A binder for this site on the ascorbate-specific PTS system EIIA component (Terrabacteria group) had to cover exposed aliphatic, methionine and tyrosine side chains while accommodating the polar and charged groups among them. All structures were computer models, and all effects on binding were predicted from those models rather than measured.

Target sequence: MSSLNTILPREQIQVIEKMDSWQDAAKLAGQPLLKKGFITKNYIQSVIQSVNDYGPYMVIADYFALLHARPGEGVNHQSISLLVIKEPVDMLGKPVKIFMVLAAEDNQSHLDSLQKIMAIFMEPQNYQLILNGSKEEIITLFSERGIE

Starting minibinder: DRRRRRRFYIVIVLLFMFDEIIEAMEDAGKKDAVEKFARAFQSFIDNPDNPGDYLEPVASVLPEEEAEELVELFDEFMERFEKSR

Here is the predicted structure of the unmutated complex.
Amino acid sequence: MSSLNTILPREQIQVIEKMDSWQDAAKLAGQPLLKKGFITKNYIQSVIQSVNDYGPYMVIADYFALLHARPGEGVNHQSISLLVIKEPVDMLGKPVKIFMVLAAEDNQSHLDSLQKIMAIFMEPQNYQLILNGSKEEIITLFSERGIE
Amino acid sequence: DRRRRRRFYIVIVLLFMFDEIIEAMEDAGKKDAVEKFARAFQSFIDNPDNPGDYLEPVASVLPEEEAEELVELFDEFMERFEKSR
């Protein structure tokens, strides 16, 4: 059972003040994974294309988009990144602050990690801290939950 | 709030399976079912207290065996959520 700080280390967490578009937010959110070679540029482009094709279905809760594309296509290593933007970004009519990229090699390989992430986001105190907290507070949150 | 946790988990599971569901509908030649599924999914997200039947668009357009496999995978994920509380 992997801890969250193993799959979401500090270099894969970003906090910025604003972004001009959700497409640029998606690209920035994926950049730490691209830099490590965990995904290709095509992976993020596939995410953007899917939203263009099917609407903002990746916005799964208030201010929270879970960005993903097909497992295995443009994914070299299972990985997760988090971008938090203080000023909400419009994503086809939905305001978003949390852009989490999920890259998987297959559908089964990251269910345990998703469960841990979900436990954090389901607590209102944690959700508000992620929406409004500093980068260091957010990093600490994921480090502490990884131990539990 | 167990109801919010269950809804949130359902949304994540369906999002995770989204590509498989879309591919199955496209392979079956059911382009309009793809759009119906996407709208049902979005409606569920927008109306957290009125979950609807988000799997019906898939079940209505797939061979029974494929629809059962997707339902089984969904039920398996939901069982893991219920055990983790």

The 85-residue binder made most of its contacts through helix 1, supported by helices 2 and 4. Each candidate was made from, and compared with, the best design so far, termed the parent sequence.

The first candidate carried F18D, replacing a helix 1 ring that lay against target Tyr54 and Tyr57. In this binder, the swap was predicted to reduce binding sharply. No reliable complex emerged, probably because a small, charged carboxylate was a poor substitute for a ring beside these tyrosines.

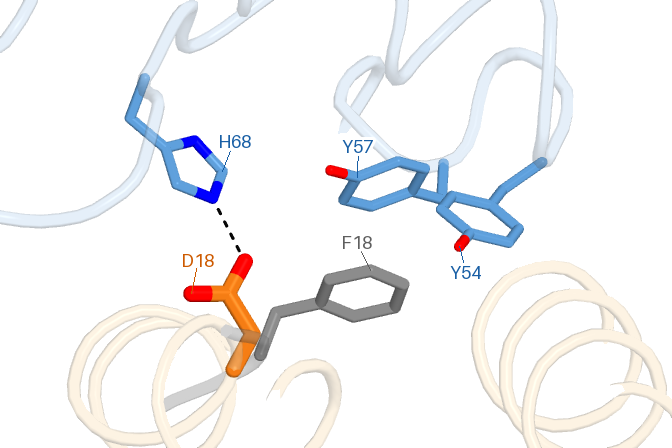
F18D is shown with the old side chain in gray, the new one in orange, and target Tyr54, Tyr57 and His68 in blue. In every panel, a dashed line is a polar contact in that particular model; the text follows the consensus of the predictions, so the two can differ.

F16Y added a hydroxyl to the helix 1 ring that contacted target Asn107, His110 and Leu114. It was a predicted loss for binding. The binder could not be placed with confidence; the hydroxyl may have lacked room or a hydrogen-bond partner.

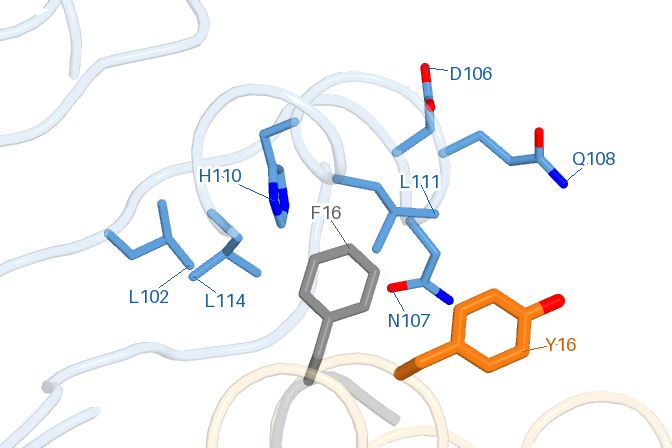
F16Y is overlaid on the parent's pose near target Asn107, His110 and Leu114.

F16L changed the same ring, while E23Q neutralized a helix 1 glutamate that formed a salt bridge with target Arg70. The predicted advantage went to the candidate, which became the parent sequence. Leu16 rested on target Leu114, and Gln23 hydrogen-bonded to Arg70. In helix 4, Phe77 reached target Asn107 and Phe81 reached Leu111 and Gln115, although binder Phe8 and Ile12 lost target Phe64 and Ile60, respectively. The smaller leucine may have let helix 4 settle closer, but neither swap was tested alone.

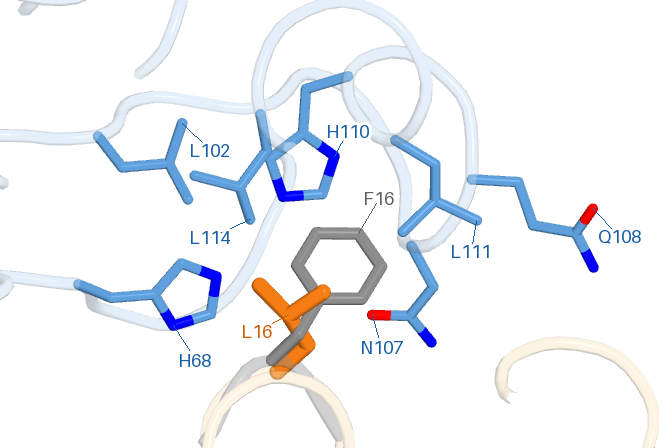
F16L is shown with target Asn107, His110, Leu111 and Leu114.

L16R and F18Y altered the binder's contacts with target Leu114 and with Tyr54 and Tyr57, respectively. Together they greatly reduced computed binding and left no dependable pose. A charge beside a nonpolar surface was a plausible cause, though the new hydroxyl could have contributed.

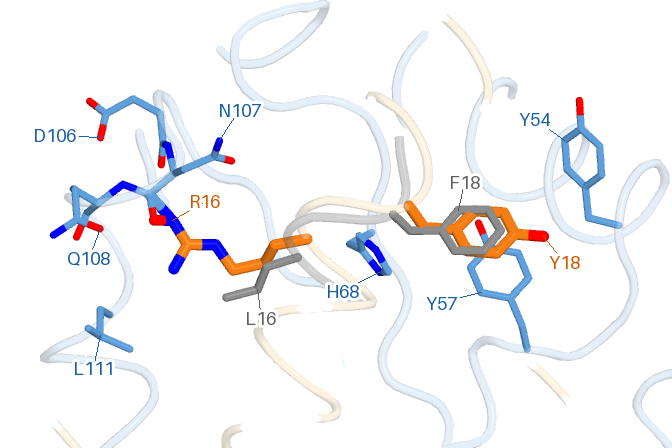
L16R and F18Y are shown with target Tyr54, Tyr57, Asn107 and Leu111.

I12L reshaped a helix 1 side chain touching target Leu114 and Met118, and came with F18D at the tyrosine contact. The pair was a large predicted loss, with no trustworthy placement. Because F18D alone had been so damaging, little could be inferred about Leu12.

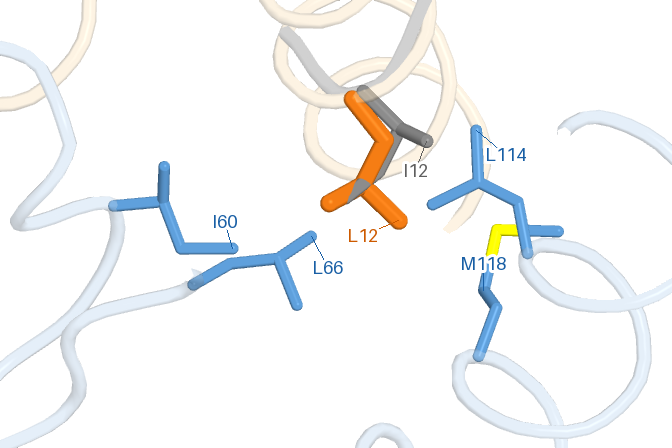
I12L is shown with target Ile60, Leu66, Leu114 and Met118.

L16A shortened the side chain on target Leu114, and E26G removed a helix 1 side chain that grazed target Tyr54. The prediction favored the parent sequence by a wide margin. The pose was uncertain, and either lost nonpolar packing or a helix loosened by glycine could have been responsible.

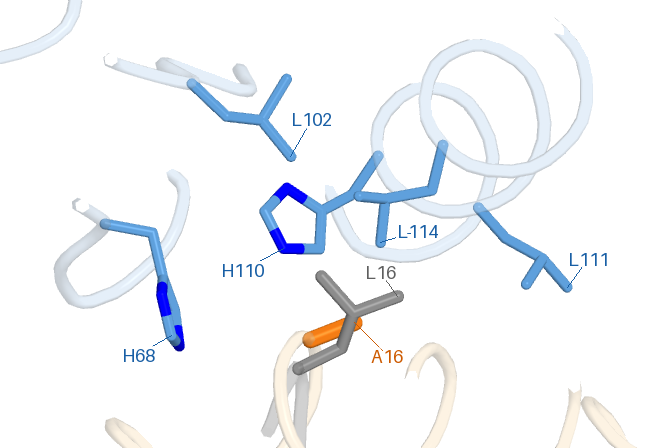
L16A is shown with target His110, Leu111 and Leu114.

L15V changed a helix 1 residue lying on target Tyr57, Met58 and Leu66, and I45L changed a helix 2 residue then touching target Ile60. The pair boosted predicted binding and was carried forward. Val15 met target Tyr57, Ile60 and His68, with a backbone hydrogen bond to His68, while Leu45 leaned on Tyr57. Binder Glu76 gained a hydrogen bond to target Gln108, and binder Val34 left target Tyr54. The altered branching perhaps improved the fit around Tyr57, though the swaps' shares were unresolved.

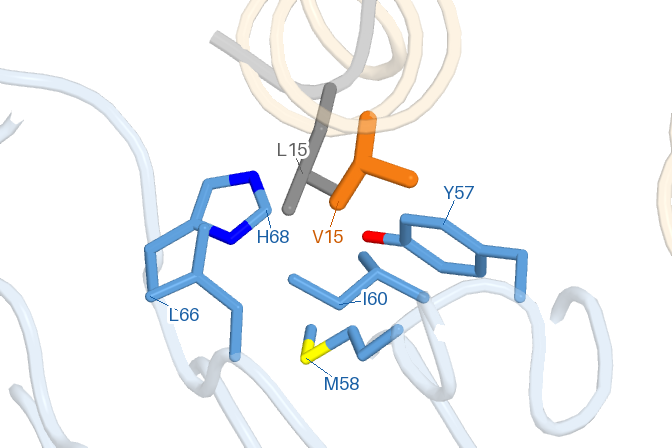
L15V is shown with target Tyr57, Met58, Ile60, Leu66 and His68.

R4Y replaced a helix 1 arginine hydrogen-bonded to the backbone of target Met122, and F81L replaced the helix 4 ring covering target Leu111, Leu114 and Gln115. The combination was a loss for modelled binding. Tyr4 found no lasting contact and Leu81 kept only Leu111, although binder Tyr9 gained Met122. Reduced coverage by helix 4 was one possible cause.

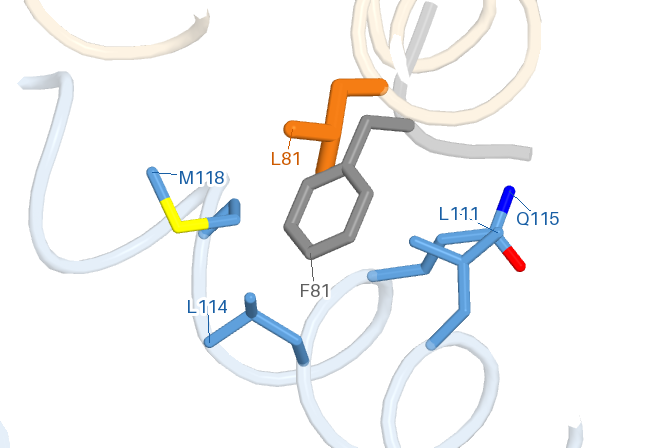
F81L is shown with target Leu111, Leu114, Gln115 and Met118.

R5Y changed a helix 1 residue resting on target Met122. Alongside it, R80N replaced a helix 4 arginine that touched target Leu111, hydrogen-bonded to the Gln108 backbone and formed a salt bridge with Asp112. The computed advantage stayed with the parent sequence. Tyr5 spread over target Met118, Ala119 and Met122, but Asn80 retained only Leu111. The lost polar contacts may have outweighed the added packing.

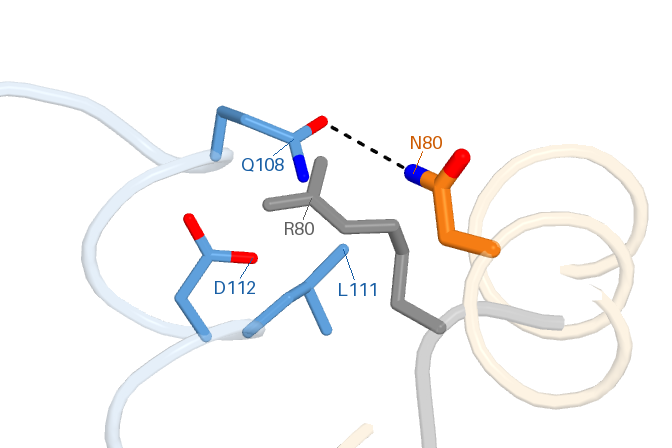
R80N is shown with target Gln108, Leu111 and Asp112.

E20Y replaced a helix 1 glutamate hydrogen-bonded to target Asn107. The swap did not appreciably alter predicted binding and was not kept. Tyr20 both hydrogen-bonded to and lay against Asn107, suggesting that this contact needed no negative charge.

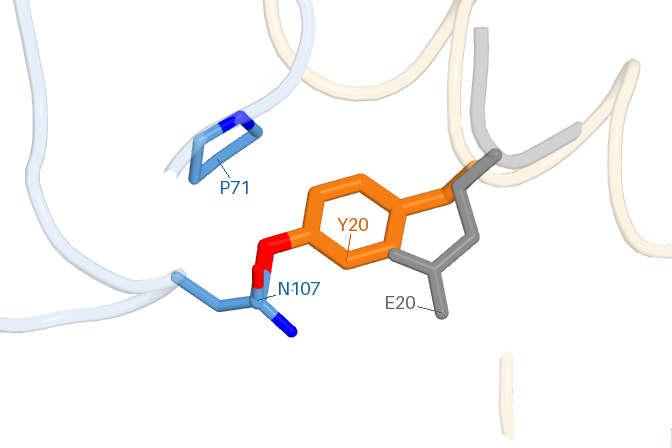
E20Y is shown with target Pro71 and Asn107.

R85Y changed the binder's C-terminal residue, which had no persistent target partner. It was essentially binding-neutral in the prediction, so the parent sequence stood. Tyr85 merely brushed target Gln115, probably burying too little surface to matter.

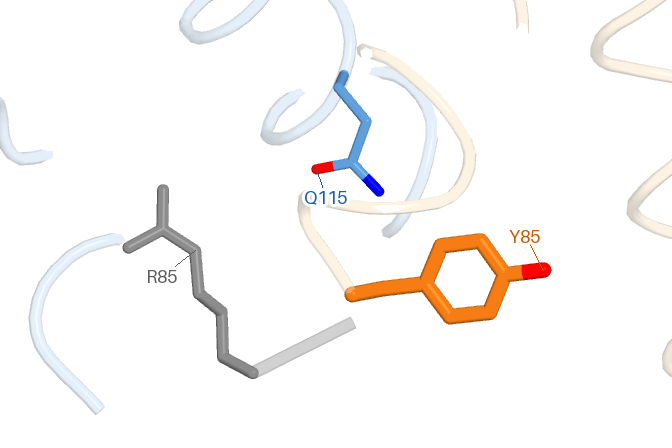
R85Y is shown near target Gln115, with the parent binder overlaid on the candidate's pose.

F18L replaced the ring on target Tyr54 and Tyr57, and Q42L replaced a helix 2 glutamine that skimmed target Pro56, Tyr57 and Lys94. The parent sequence held a large predicted advantage. No reliable pose was obtained; given F18D, loss of the ring was a reasonable suspect, but this candidate could not separate the swaps.

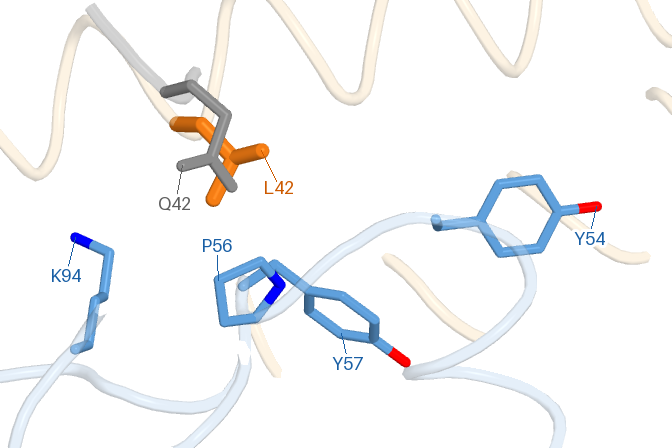
Q42L is shown with target Tyr54, Pro56, Tyr57 and Lys94.

Q42L was then made alone, at the same lightly engaged glutamine. It boosted predicted binding and entered the parent sequence. Leu42 settled on target Gly55, Pro56 and Tyr57, probably extending nonpolar coverage of that loop, although binder Arg4 lost its hydrogen bond to target Met122. This result implicated F18L in the preceding loss.

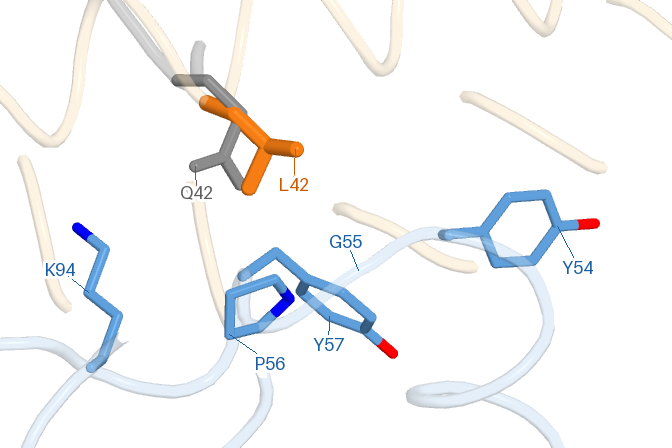
Q42L is shown with target Gly55, Pro56 and Tyr57.

V15S replaced the valine on target Tyr57 and Ile60, and Q23S shortened the glutamine hydrogen-bonded to target Arg70. The pair was a predicted loss for binding. Ser23 still bonded to Arg70, and Ser15 kept the backbone bond to target His68 but none of the valine's packing. That missing nonpolar contact seemed the likelier cause.

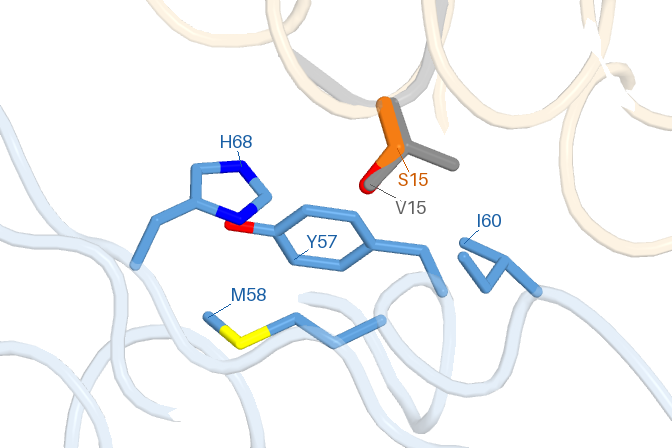
V15S is shown with target Tyr57, Met58, Ile60 and His68.

L73M changed a helix 4 leucine with no stable target contact. The predicted advantage lay with the candidate, which became the parent sequence. Met73 only grazed target Asn107, so the contacts did not explain the gain.

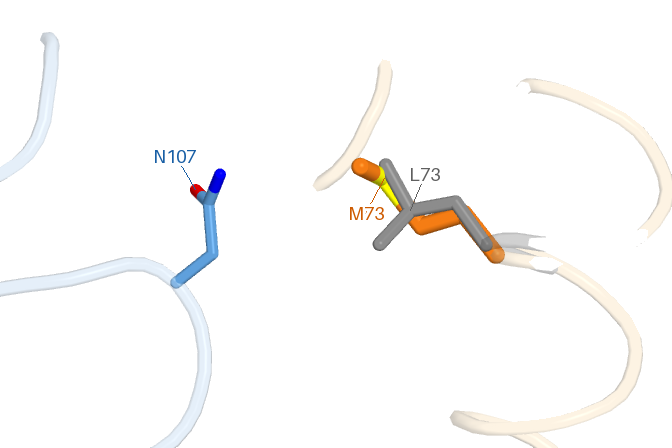
L73M is shown with target Asn107.

D75N and R80S both lay in helix 4, where Asp75 had no regular target partner and Arg80 touched target Leu111 and hydrogen-bonded to the backbone and side chain of Gln108. Together they reduced computed binding. Asn75 remained unengaged, and Ser80 kept only Leu111. Like asparagine earlier, serine was probably too short to reach Gln108.

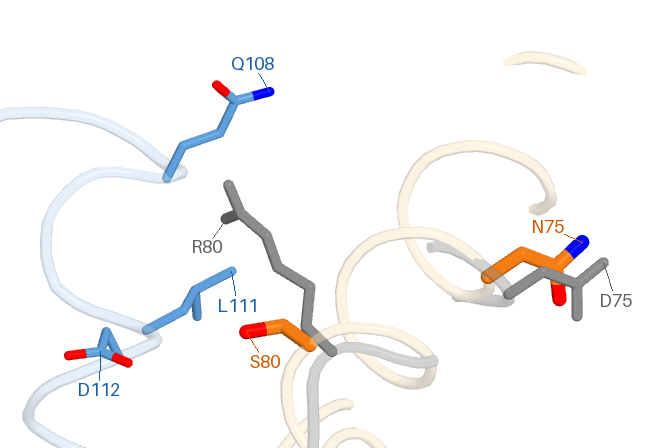
R80S and D75N are shown with target Gln108, Leu111 and Asp112.

D19Y enlarged a helix 1 residue that lay against target Arg70. It was a loss for predicted binding. Yet Tyr19 contacted target Ser50, His68, Ala69 and Arg70, and hydrogen-bonded to Ser50, Tyr57 and the His68 backbone. These contacts did not account for the loss, though removing a negative charge near Arg70 may have mattered.

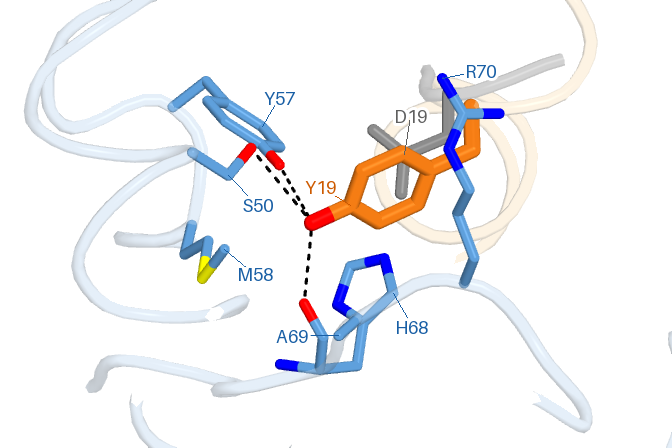
D19Y is shown with target Ser50, Tyr57, His68, Ala69 and Arg70.

The best design combined L15V, F16L, E23Q, Q42L, I45L and L73M. Its interface was modelled with confidence, and it was predicted to bind far better than the starting design.

Final sequence: DRRRRRRFYIVIVLVLMFDEIIQAMEDAGKKDAVEKFARAFLSFLDNPDNPGDYLEPVASVLPEEEAEELVEMFDEFMERFEKSR

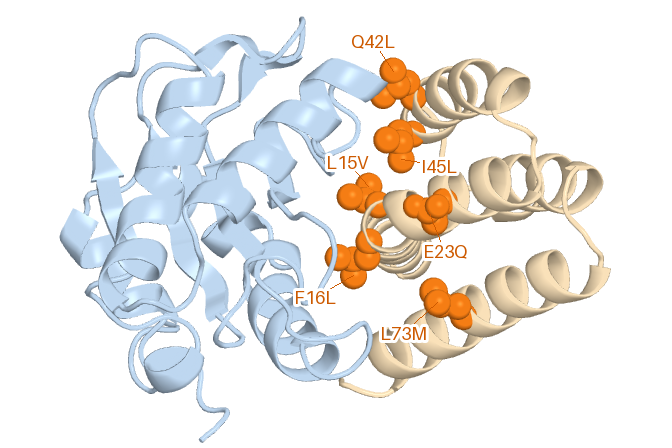
The final complex is shown with the target in pale blue, the binder in pale orange and the changed side chains as orange spheres.

Overall, the predictions favored a closely fitted nonpolar face. Binder Phe18 on target Tyr54 and Tyr57 was the clearest requirement, and leucine at binder position 42 helped on its own. Binder Val15, Phe41 and Leu45 also surrounded target Tyr57, while binder Phe8, Val11 and Ile12 together covered target Ile60, Met118 and Met122. Binder position 16 appeared to suit a medium-sized aliphatic side chain against target Leu114, with binder Phe77 and Phe81 covering the same target helix. Methionine was preferred at binder position 73 for unclear reasons.

At the polar rim, the favored designs kept Asp19 and Gln23 beside target Arg70, a hydrogen-bonding residue at position 20 for target Asn107, and the long Arg80 reaching target Gln108. The predictions disfavored aspartate or leucine at binder position 18 and tyrosine at 16 or 19. On the weaker evidence of paired swaps, they also disfavored a charged or very small residue at 16, serine at 15, and shorter side chains at 80 or 81.